The target is a DUF1905 domain-containing protein from Microbacterium.

Target sequence: MADPRLEVYRRDQVYPVRMIIEFDGDVFRWDAREDSAWFFTAVPPELSEEIREIPRPYRGFGSVRVRAQIGGSEWSTSIFPGSSGSYVLPLKKKVRDAESLVEGGPVSVRLEVLDG

Starting nanobody, numbered sequentially along its chain: EVQLVESGGGLVQPGGSLRLSCAASGVTLFLIYMGWFRQAPGKGREFVATHSHFPGDDRTNYADSVKGRFTISRDNAGNSVYLQMNSLRAEDTAVYYCLFVVFSDPEDPEEEEYWGQGTQVTVSS

Structure prediction before any mutation:
Amino acid sequence: MADPRLEVYRRDQVYPVRMIIEFDGDVFRWDAREDSAWFFTAVPPELSEEIREIPRPYRGFGSVRVRAQIGGSEWSTSIFPGSSGSYVLPLKKKVRDAESLVEGGPVSVRLEVLDG
Amino acid sequence: EVQLVESGGGLVQPGGSLRLSCAASGVTLFLIYMGWFRQAPGKGREFVATHSHFPGDDRTNYADSVKGRFTISRDNAGNSVYLQMNSLRAEDTAVYYCLFVVFSDPEDPEEEEYWGQGTQVTVSS
């Protein structure tokens, strides 16, 4: 049985697709562990579906590499499959502090989907 | 440093059952992907069962050769994952490895991959 990551990789297909999306969302907290809190925002379902339709090499369990921008903060990261068909974007502390992001508060996000 | 400890391997007759366990030692981690892989003598490491975990995402995949016989499960409180193996066959003989893909730093979440040392499962009469 082949590695799942290898099964989605298609060597003979090159799609130089650059997709940029912008959306407003909310910061939400996820308590996976008693001793820590993790913060995310969800990519709207319609935009998430557009991202899923771009052919690309499979990474991990379906994550997608992105260049994220919130206010003056810009960084490279991954978005991950979440519930109800939406991808979720982890919000690291440095960005949350620089952009004054708080749980339950609004966030405006620009993502550039990277082809790898 | 995070280390994965597998247990539950051993010698079993065809048709028998075993339950493998894999636990992270040390600090609690945010698990995003977990799974079991195996390596039979003379072969490469192959996928057995995986579980994707993210807020509200609970997807499970099995290799065709084990569907209906093996079940992956987890214990959220202990950062443990299990593989229940029923109706074991000689071709299931292998070293079984667990895999965790995690975030270890809530302040700077980046994917990290950890493999266990492996546990031997031998199916022989």
């Amino acid at each position: 049985m082949a590695d799942p990551r290898l099964e989605v990789y298609r060597r003979d297909q090159v799609y130089p697709v650059r997709m940029i999306i912008e959306f407003d969302g909310d910061v939400f907290r996820w308590d996976a562990r008693e001793d820590s809190a993790w913060f995310f925002t969800a990519v709207p379902p319609e935009l998430s579906e557009e991202i899923r339709e771009i052919p690309r090499p499979y990474r991990g369990f379906g994550s997608v590499r992105v260049r994220a921008q919130i206010g003056g903060s810009e960084w490279s990261t991954s978005i991950f499959p979440g519930s109800s068909g939406s991808y979720v974007l982890p919000l690291k502390k440095k960005v949350r502090d620089a952009e004054s992001l708080v749980e339950g508060g609004p966030v405006s996000v620009r993502l550039e989907v990277l082809d790898g | 440093e995070v280390q994965l400890v597998e247990s539950g391997g051993g010698l079993v007759q065809p048709g028998g059952s075993l339950r493998l366990s894999c636990a992270a030692s040390g600090v609690t981690l945010f698990l995003i992907y977990m799974g079991w892989f195996r390596q039979a003598p003379g072969k490469g490491r192959e996928f057995v069962a995986t579980h994707s975990h993210f807020p509200g995402d609970d997807r499970t995949n099995y290799a065709d050769s084990v569907k209906g016989r093996f079940t992956i499960s987890r214990d959220n409180a202990g950062n443990s994952v299990y593989l229940q193996m029923n109706s074991l066959r000689a071709e299931d003989t292998a070293v079984y490895y667990c895999l965790f893909v995690v975030f270890s730093d809530p302040e700077d979440p980046e994917e990290e991959e950890y493999w266990g040392q492996g546990t031997q499962v031998t199916v022989s009469s």

All structures and binding outcomes here are computer predictions, not measurements.

The first variant swapped the binder's F to V at position 30, P to L at 55 and E to V at 111. Computed binding was essentially unchanged, and the starting design remained the current lead. In CDR1, F30 had touched target W38, while V30 also reached target W30, A32 and R33. L55 in CDR2 added target F28 and V88, and V111 in CDR3 added target F61. The wider contact brought no net predicted gain.

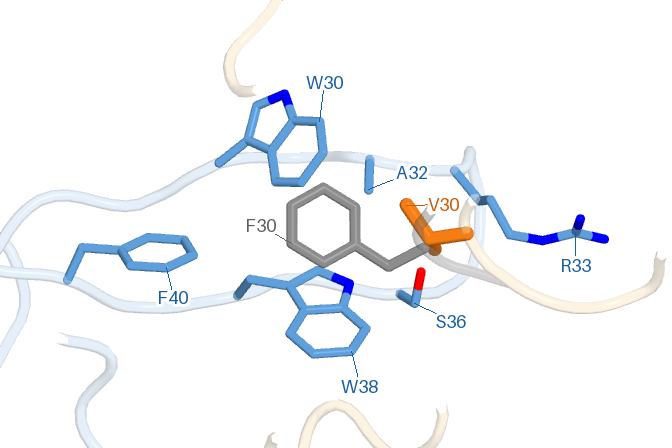
F to V at position 30, with the old side chain gray, the new one orange and target residues, including W30, A32, R33 and W38, blue. Here and below, any dashes link polar atoms that lie close in one sampled model; the text follows the consensus of the predictions, so the two can differ.

Swapping F to L at position 54 and G to Y at 56, both in CDR2, left predicted affinity about level. F54 had rested against target F40, F80 and V88, of which the smaller leucine kept only F80, while Y56 found target F28. A loss and a gain may have cancelled, and neither swap was kept.

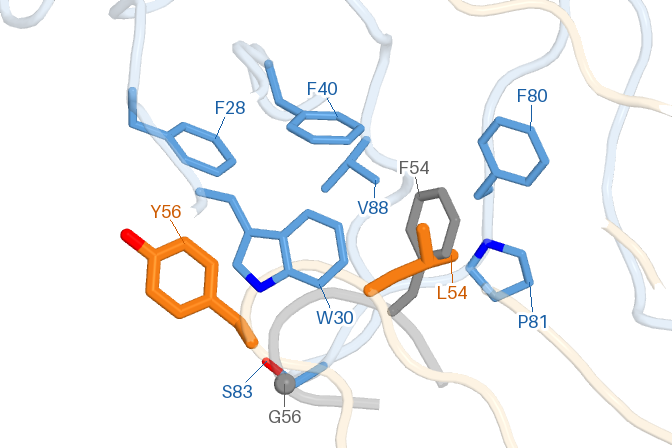
F to L at position 54 and G to Y at 56, near target F28, F40, F80 and V88.

A variant with V to L at position 101 and E to V at 111, both in CDR3, scored above the current lead and replaced it. V101 had made no lasting contact, but the longer leucine reached target F61 and F80. V111 kept target F80 and added S78. The pose shifted, bringing binder I32 against target F80 and letting binder Y33 hydrogen-bond to the backbone of target P81. Since V111 had appeared earlier without a net gain, leucine's reach toward the aromatic rings was the likelier cause, though it was not tested alone.

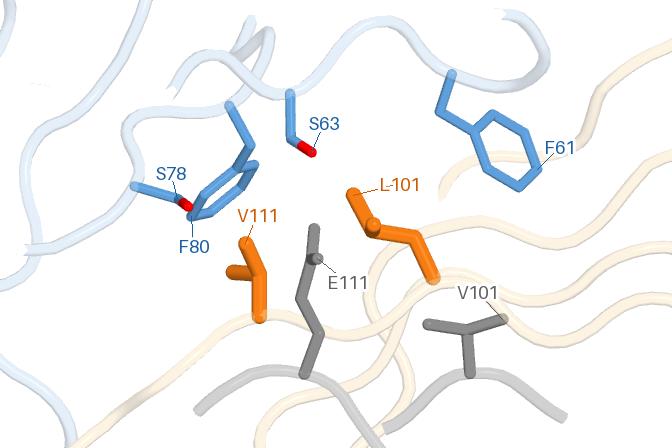
V to L at position 101 and E to V at 111, with target F61, S78 and F80.

With M to F at position 34, L to V at 101 and D to W at 108, computed binding went down. Back at valine, position 101 lost target F80, and binder Y33 lost its bond to target P81, consistent with a role for leucine's length. F34 made no stable contact where methionine had grazed target F61. W108 lay along target K92 and K94, but this did not rescue the variant.

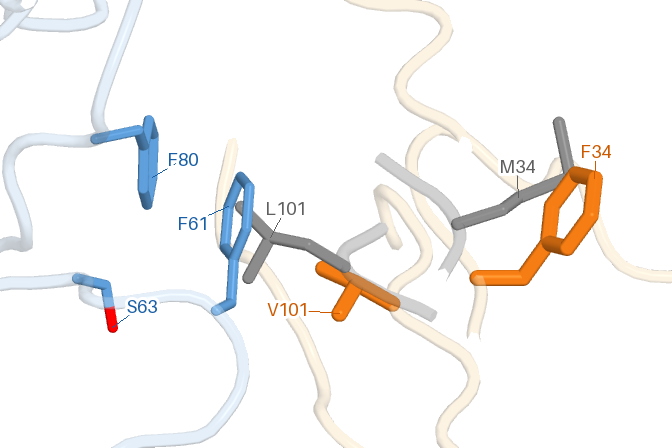
L to V at position 101 and M to F at 34, near target F61, S63 and F80.

Next came D to H at position 57 and D to G at 108, and predicted affinity decreased sharply. The aspartates had only brushed target S84 and K92, respectively, and the variant could not be placed reliably on the target. Such marginal contacts did not explain the drop.

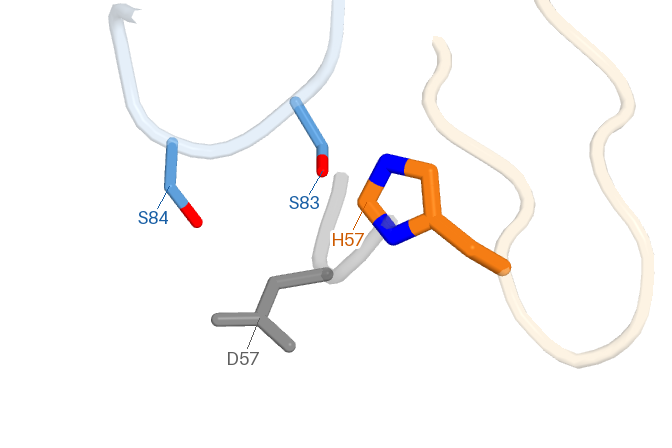
D to H at position 57, laid onto the earlier design's pose beside target S83 and S84.

Swapping F to I at position 54 and F to L at 100 gave a far poorer predicted binder. In the current lead, F54 sat among target F28, W30, F40, F80, G82 and V88, whereas isoleucine retained only G82. Position 100 skimmed target F61 either way, and binder E113 lost its bond to that residue's backbone. Withdrawing a ring from an aromatic pocket was plausibly costly, but L54 had been tolerated alongside Y56 in the earlier pose, so position 100 may have shared the blame.

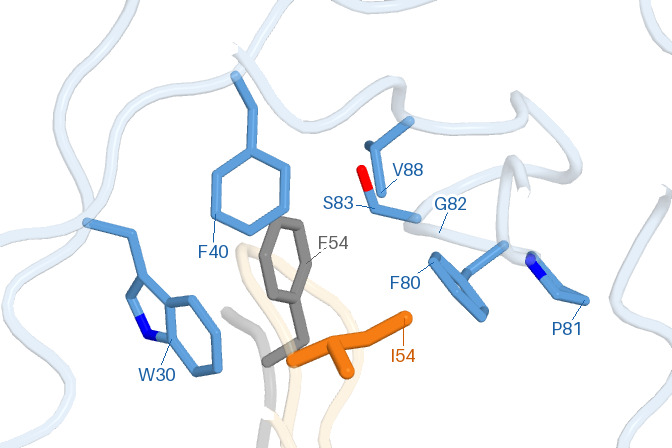
F to I at position 54, among target W30, F40, F80, G82 and V88.

With F to Q at position 30 and G to N at 56, predicted affinity increased, and this variant became the current lead. Q30 kept target W38 and added target W30 and A32, while N56 only grazed target W30. Elsewhere, binder Y33 gained target F80 and binder R59 gained target S83. Flexible glutamine may have fitted this edge better than a rigid ring, although valine had made similar contacts without a net gain.

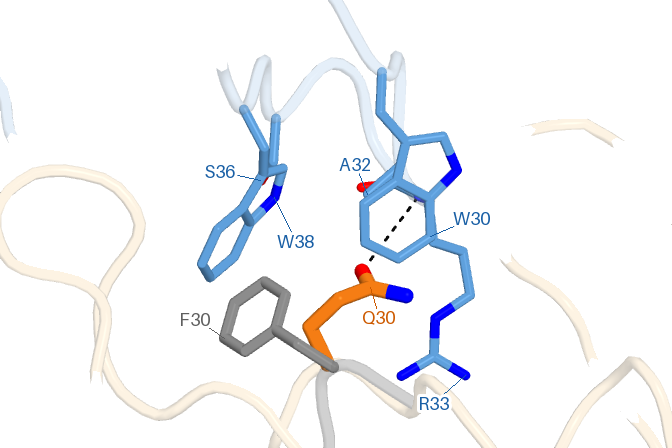
F to Q at position 30, beside target W30, A32 and W38.

The variant carrying F to Y at position 103 and P to S at 109 scored far below the current lead. F103 had been surrounded by target W30, W38, F40, F80 and P90, and P109 had leaned on target W38, P90 and K92. No dependable pose emerged afterward. A hydroxyl in a nonpolar site, a looser CDR3 without its proline, or both could have been responsible.

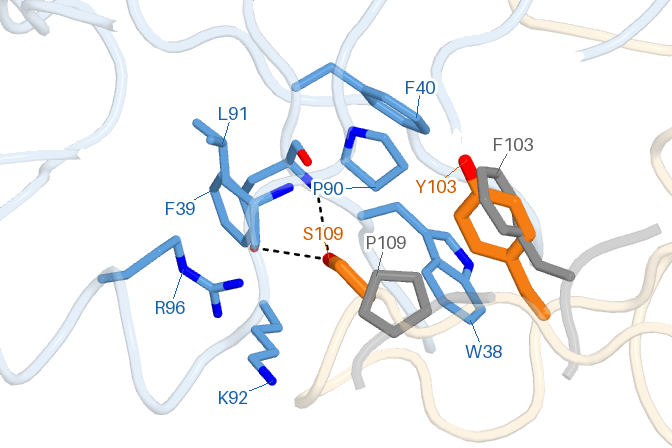
F to Y at position 103 and P to S at 109, with target W38, F40, P90 and K92.

After swaps of L to Y at position 99 and P to L at 106, computed binding went down. Y99 kept leucine's contacts with target G60 and F61 and hydrogen-bonded to the F61 backbone, but binder E113 lost its own bond there, suggesting that tyrosine displaced it. Position 106 still touched target W38. Even a new salt bridge from binder D108 to target K92 did not compensate.

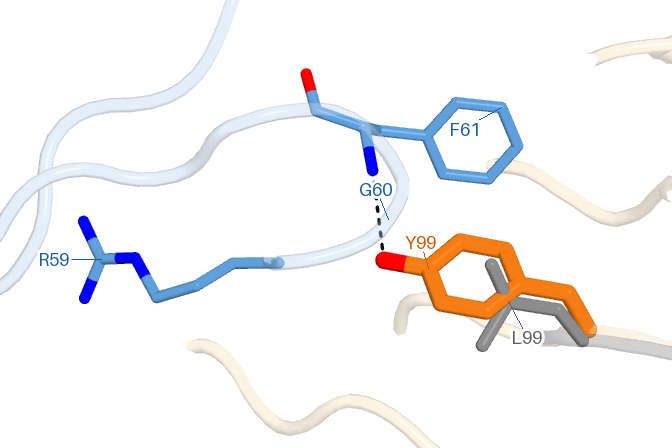
L to Y at position 99, beside target R59, G60 and F61.

Swapping I to V at position 32 and L to M at 99 was computed to be strongly unfavorable. V32 touched target W30 instead of F80, and M99 kept target F61 but lost G60. Binder F54, L101 and F103 also lost target F28, F80 and P90, respectively. These conservative swaps seemed to loosen packing across the hydrophobic core.

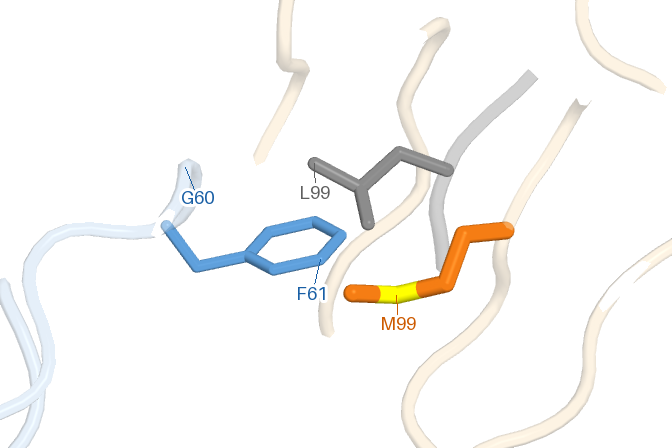
L to M at position 99, next to target G60 and F61.

A variant with Q to K at position 30, N to G at 56 and L to I at 99 was a much poorer predicted binder. K30 held only target W38, perhaps because its positive charge was unwelcome near target R33. G56 had no persistent contact, and I99, like methionine before it, lost target G60. A salt bridge from binder E110 to target R65 also disappeared.

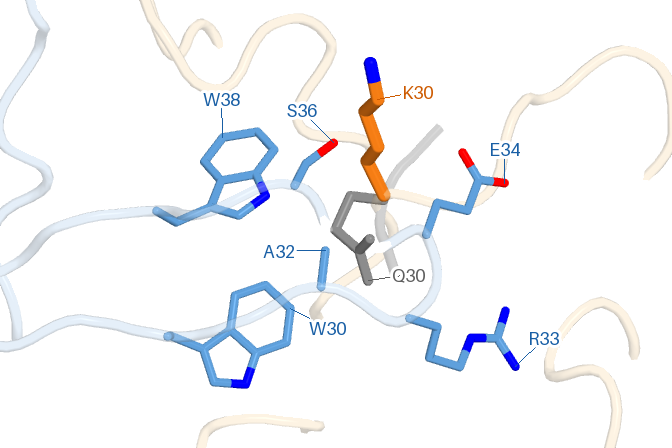
Q to K at position 30, near target W30, A32, R33 and W38.

With T to G at position 50, F to E at 103 and E to N at 107, predicted affinity decreased steeply. T50 had touched target F61, and E107 had formed a backbone-to-backbone hydrogen bond with target K93. The new pose was too uncertain to interpret, but putting a charge into the aromatic surroundings of position 103 was a likely penalty.

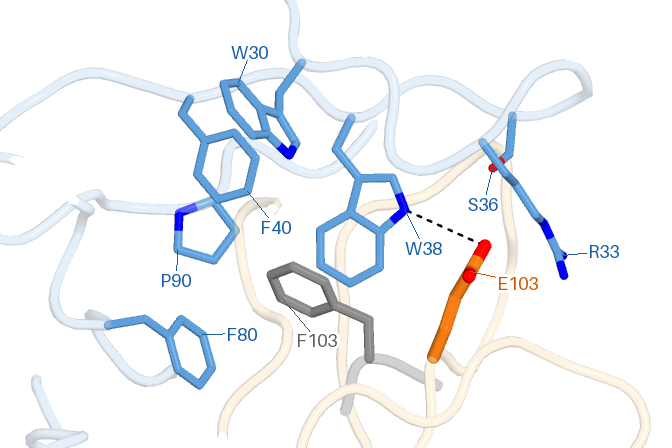
F to E at position 103, among target W30, W38, F40, F80 and P90.

Swapping N to S at position 56 and R to L at 59 sent computed binding far down. Binder R59 had hydrogen-bonded to the backbone of target S83. Leucine, whose side chain cannot form that bond, touched target P81 instead, while position 56 traded a glancing contact with target W30 for one with S83. The lost polar contact may have contributed.

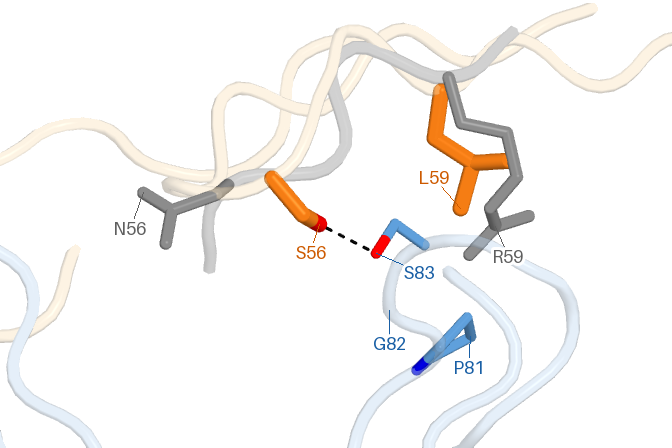
N to S at position 56 and R to L at 59, near target P81, G82 and S83, with the old binder laid onto the new pose.

Another variant combined F to L at position 100, E to S at 107 and P to E at 109, and scored far below the current lead. It yielded no trustworthy pose. The swaps may have unsettled the CDR3 stretch that had lain against target W38, P90, K92 and K93. F100 had scarcely met target F61, yet leucine there again accompanied a large drop, so an indirect structural role was possible.

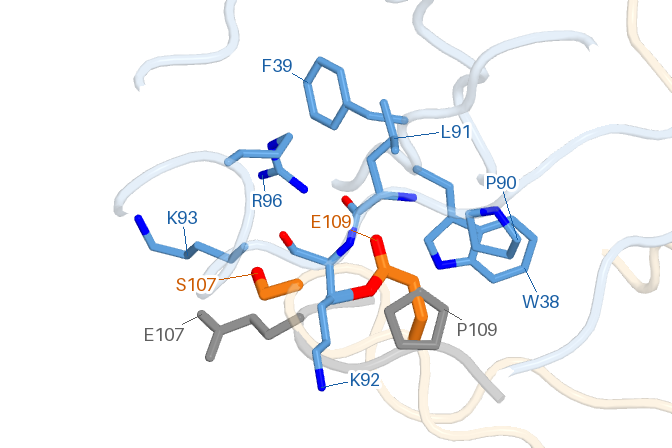
E to S at position 107 and P to E at 109, with target W38, P90, K92 and K93.

With P to L at position 55, F to L at 103 and E to D at 113, computed binding went up, and the variant became the current lead. P55 had made a backbone hydrogen bond to target W30, whereas L55 nestled against target F28 and W30. L103 kept only target W38 and F40, but binder I32 and N56 closed in on target W30. D113 exchanged glutamate's bonds to the backbone of target G60 and F61 for a salt bridge with target R59. No single swap could be credited, but position 103 evidently tolerated a smaller nonpolar side chain here.

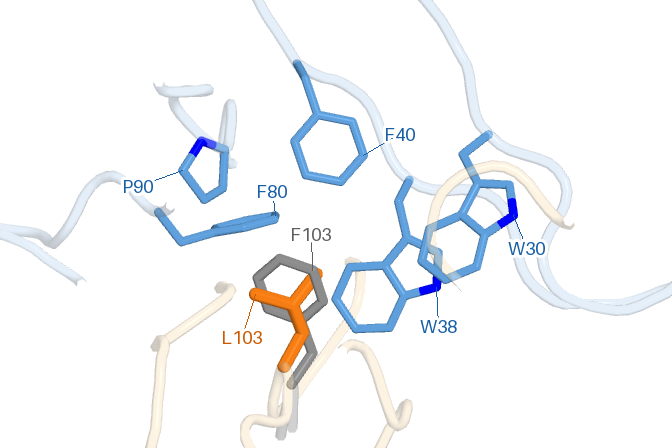
F to L at position 103, with target W30, W38, F40, F80 and P90.

Swapping Y to A at position 33, E to D at 107 and P to G at 109 produced a poorer predicted binder. A33 still touched target F61 but lost the packing and hydrogen bond to target P81. D107 no longer bonded to target K93, and G109 lost target W38 and only skirted P90 and K92. Both CDR1 and CDR3 had apparently given up useful footholds.

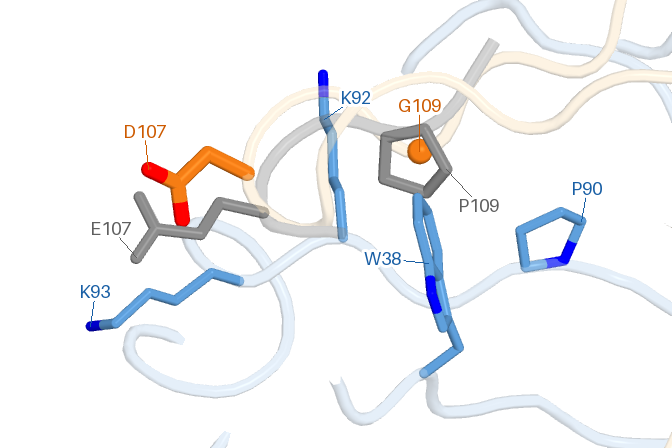
E to D at position 107 and P to G at 109, near target W38, P90, K92 and K93.

The best design overall carried Q30, L55, N56, L101, L103, V111 and D113. It was a far better predicted binder than the start, with a confidently modelled interface.

Final sequence: EVQLVESGGGLVQPGGSLRLSCAASGVTLQLIYMGWFRQAPGKGREFVATHSHFLNDDRTNYADSVKGRFTISRDNAGNSVYLQMNSLRAEDTAVYYCLFLVLSDPEDPEVEDYWGQGTQVTVSS

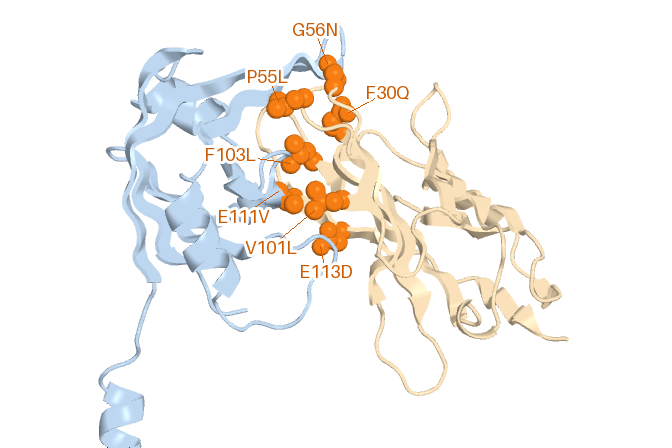
The final complex, with the target pale blue, the binder pale orange and side chains that differ from the start as orange spheres.

Overall, the predictions favored hydrophobic cover for the target's aromatic surface. Binder F54 filled the pocket around target F28, W30, F40 and F80, with L55 alongside. Binder I32, L101 and V111 gathered on target F80, L99 met target G60 and F61, and L103, P106 and P109 covered target W38. Around that core, the favored design used polar residues: binder Q30 beside target A32, Y33 bonded to the backbone of target P81, N56 bonded to target W30 and D31, the E107 backbone paired with target K93, and acidic D113 facing target R59.

The predictions disfavored variants with tyrosine or glutamate at binder position 103, any tested replacement of L99 or P109, leucine at 100, or loss of the binder's Y33 or R59. Because swaps always came in groups, these preferences remained inferences. Added contacts alone did not ensure higher predicted affinity, and the model favored well-fitted nonpolar side chains at the center, with hydrogen bonds and a salt bridge around the rim.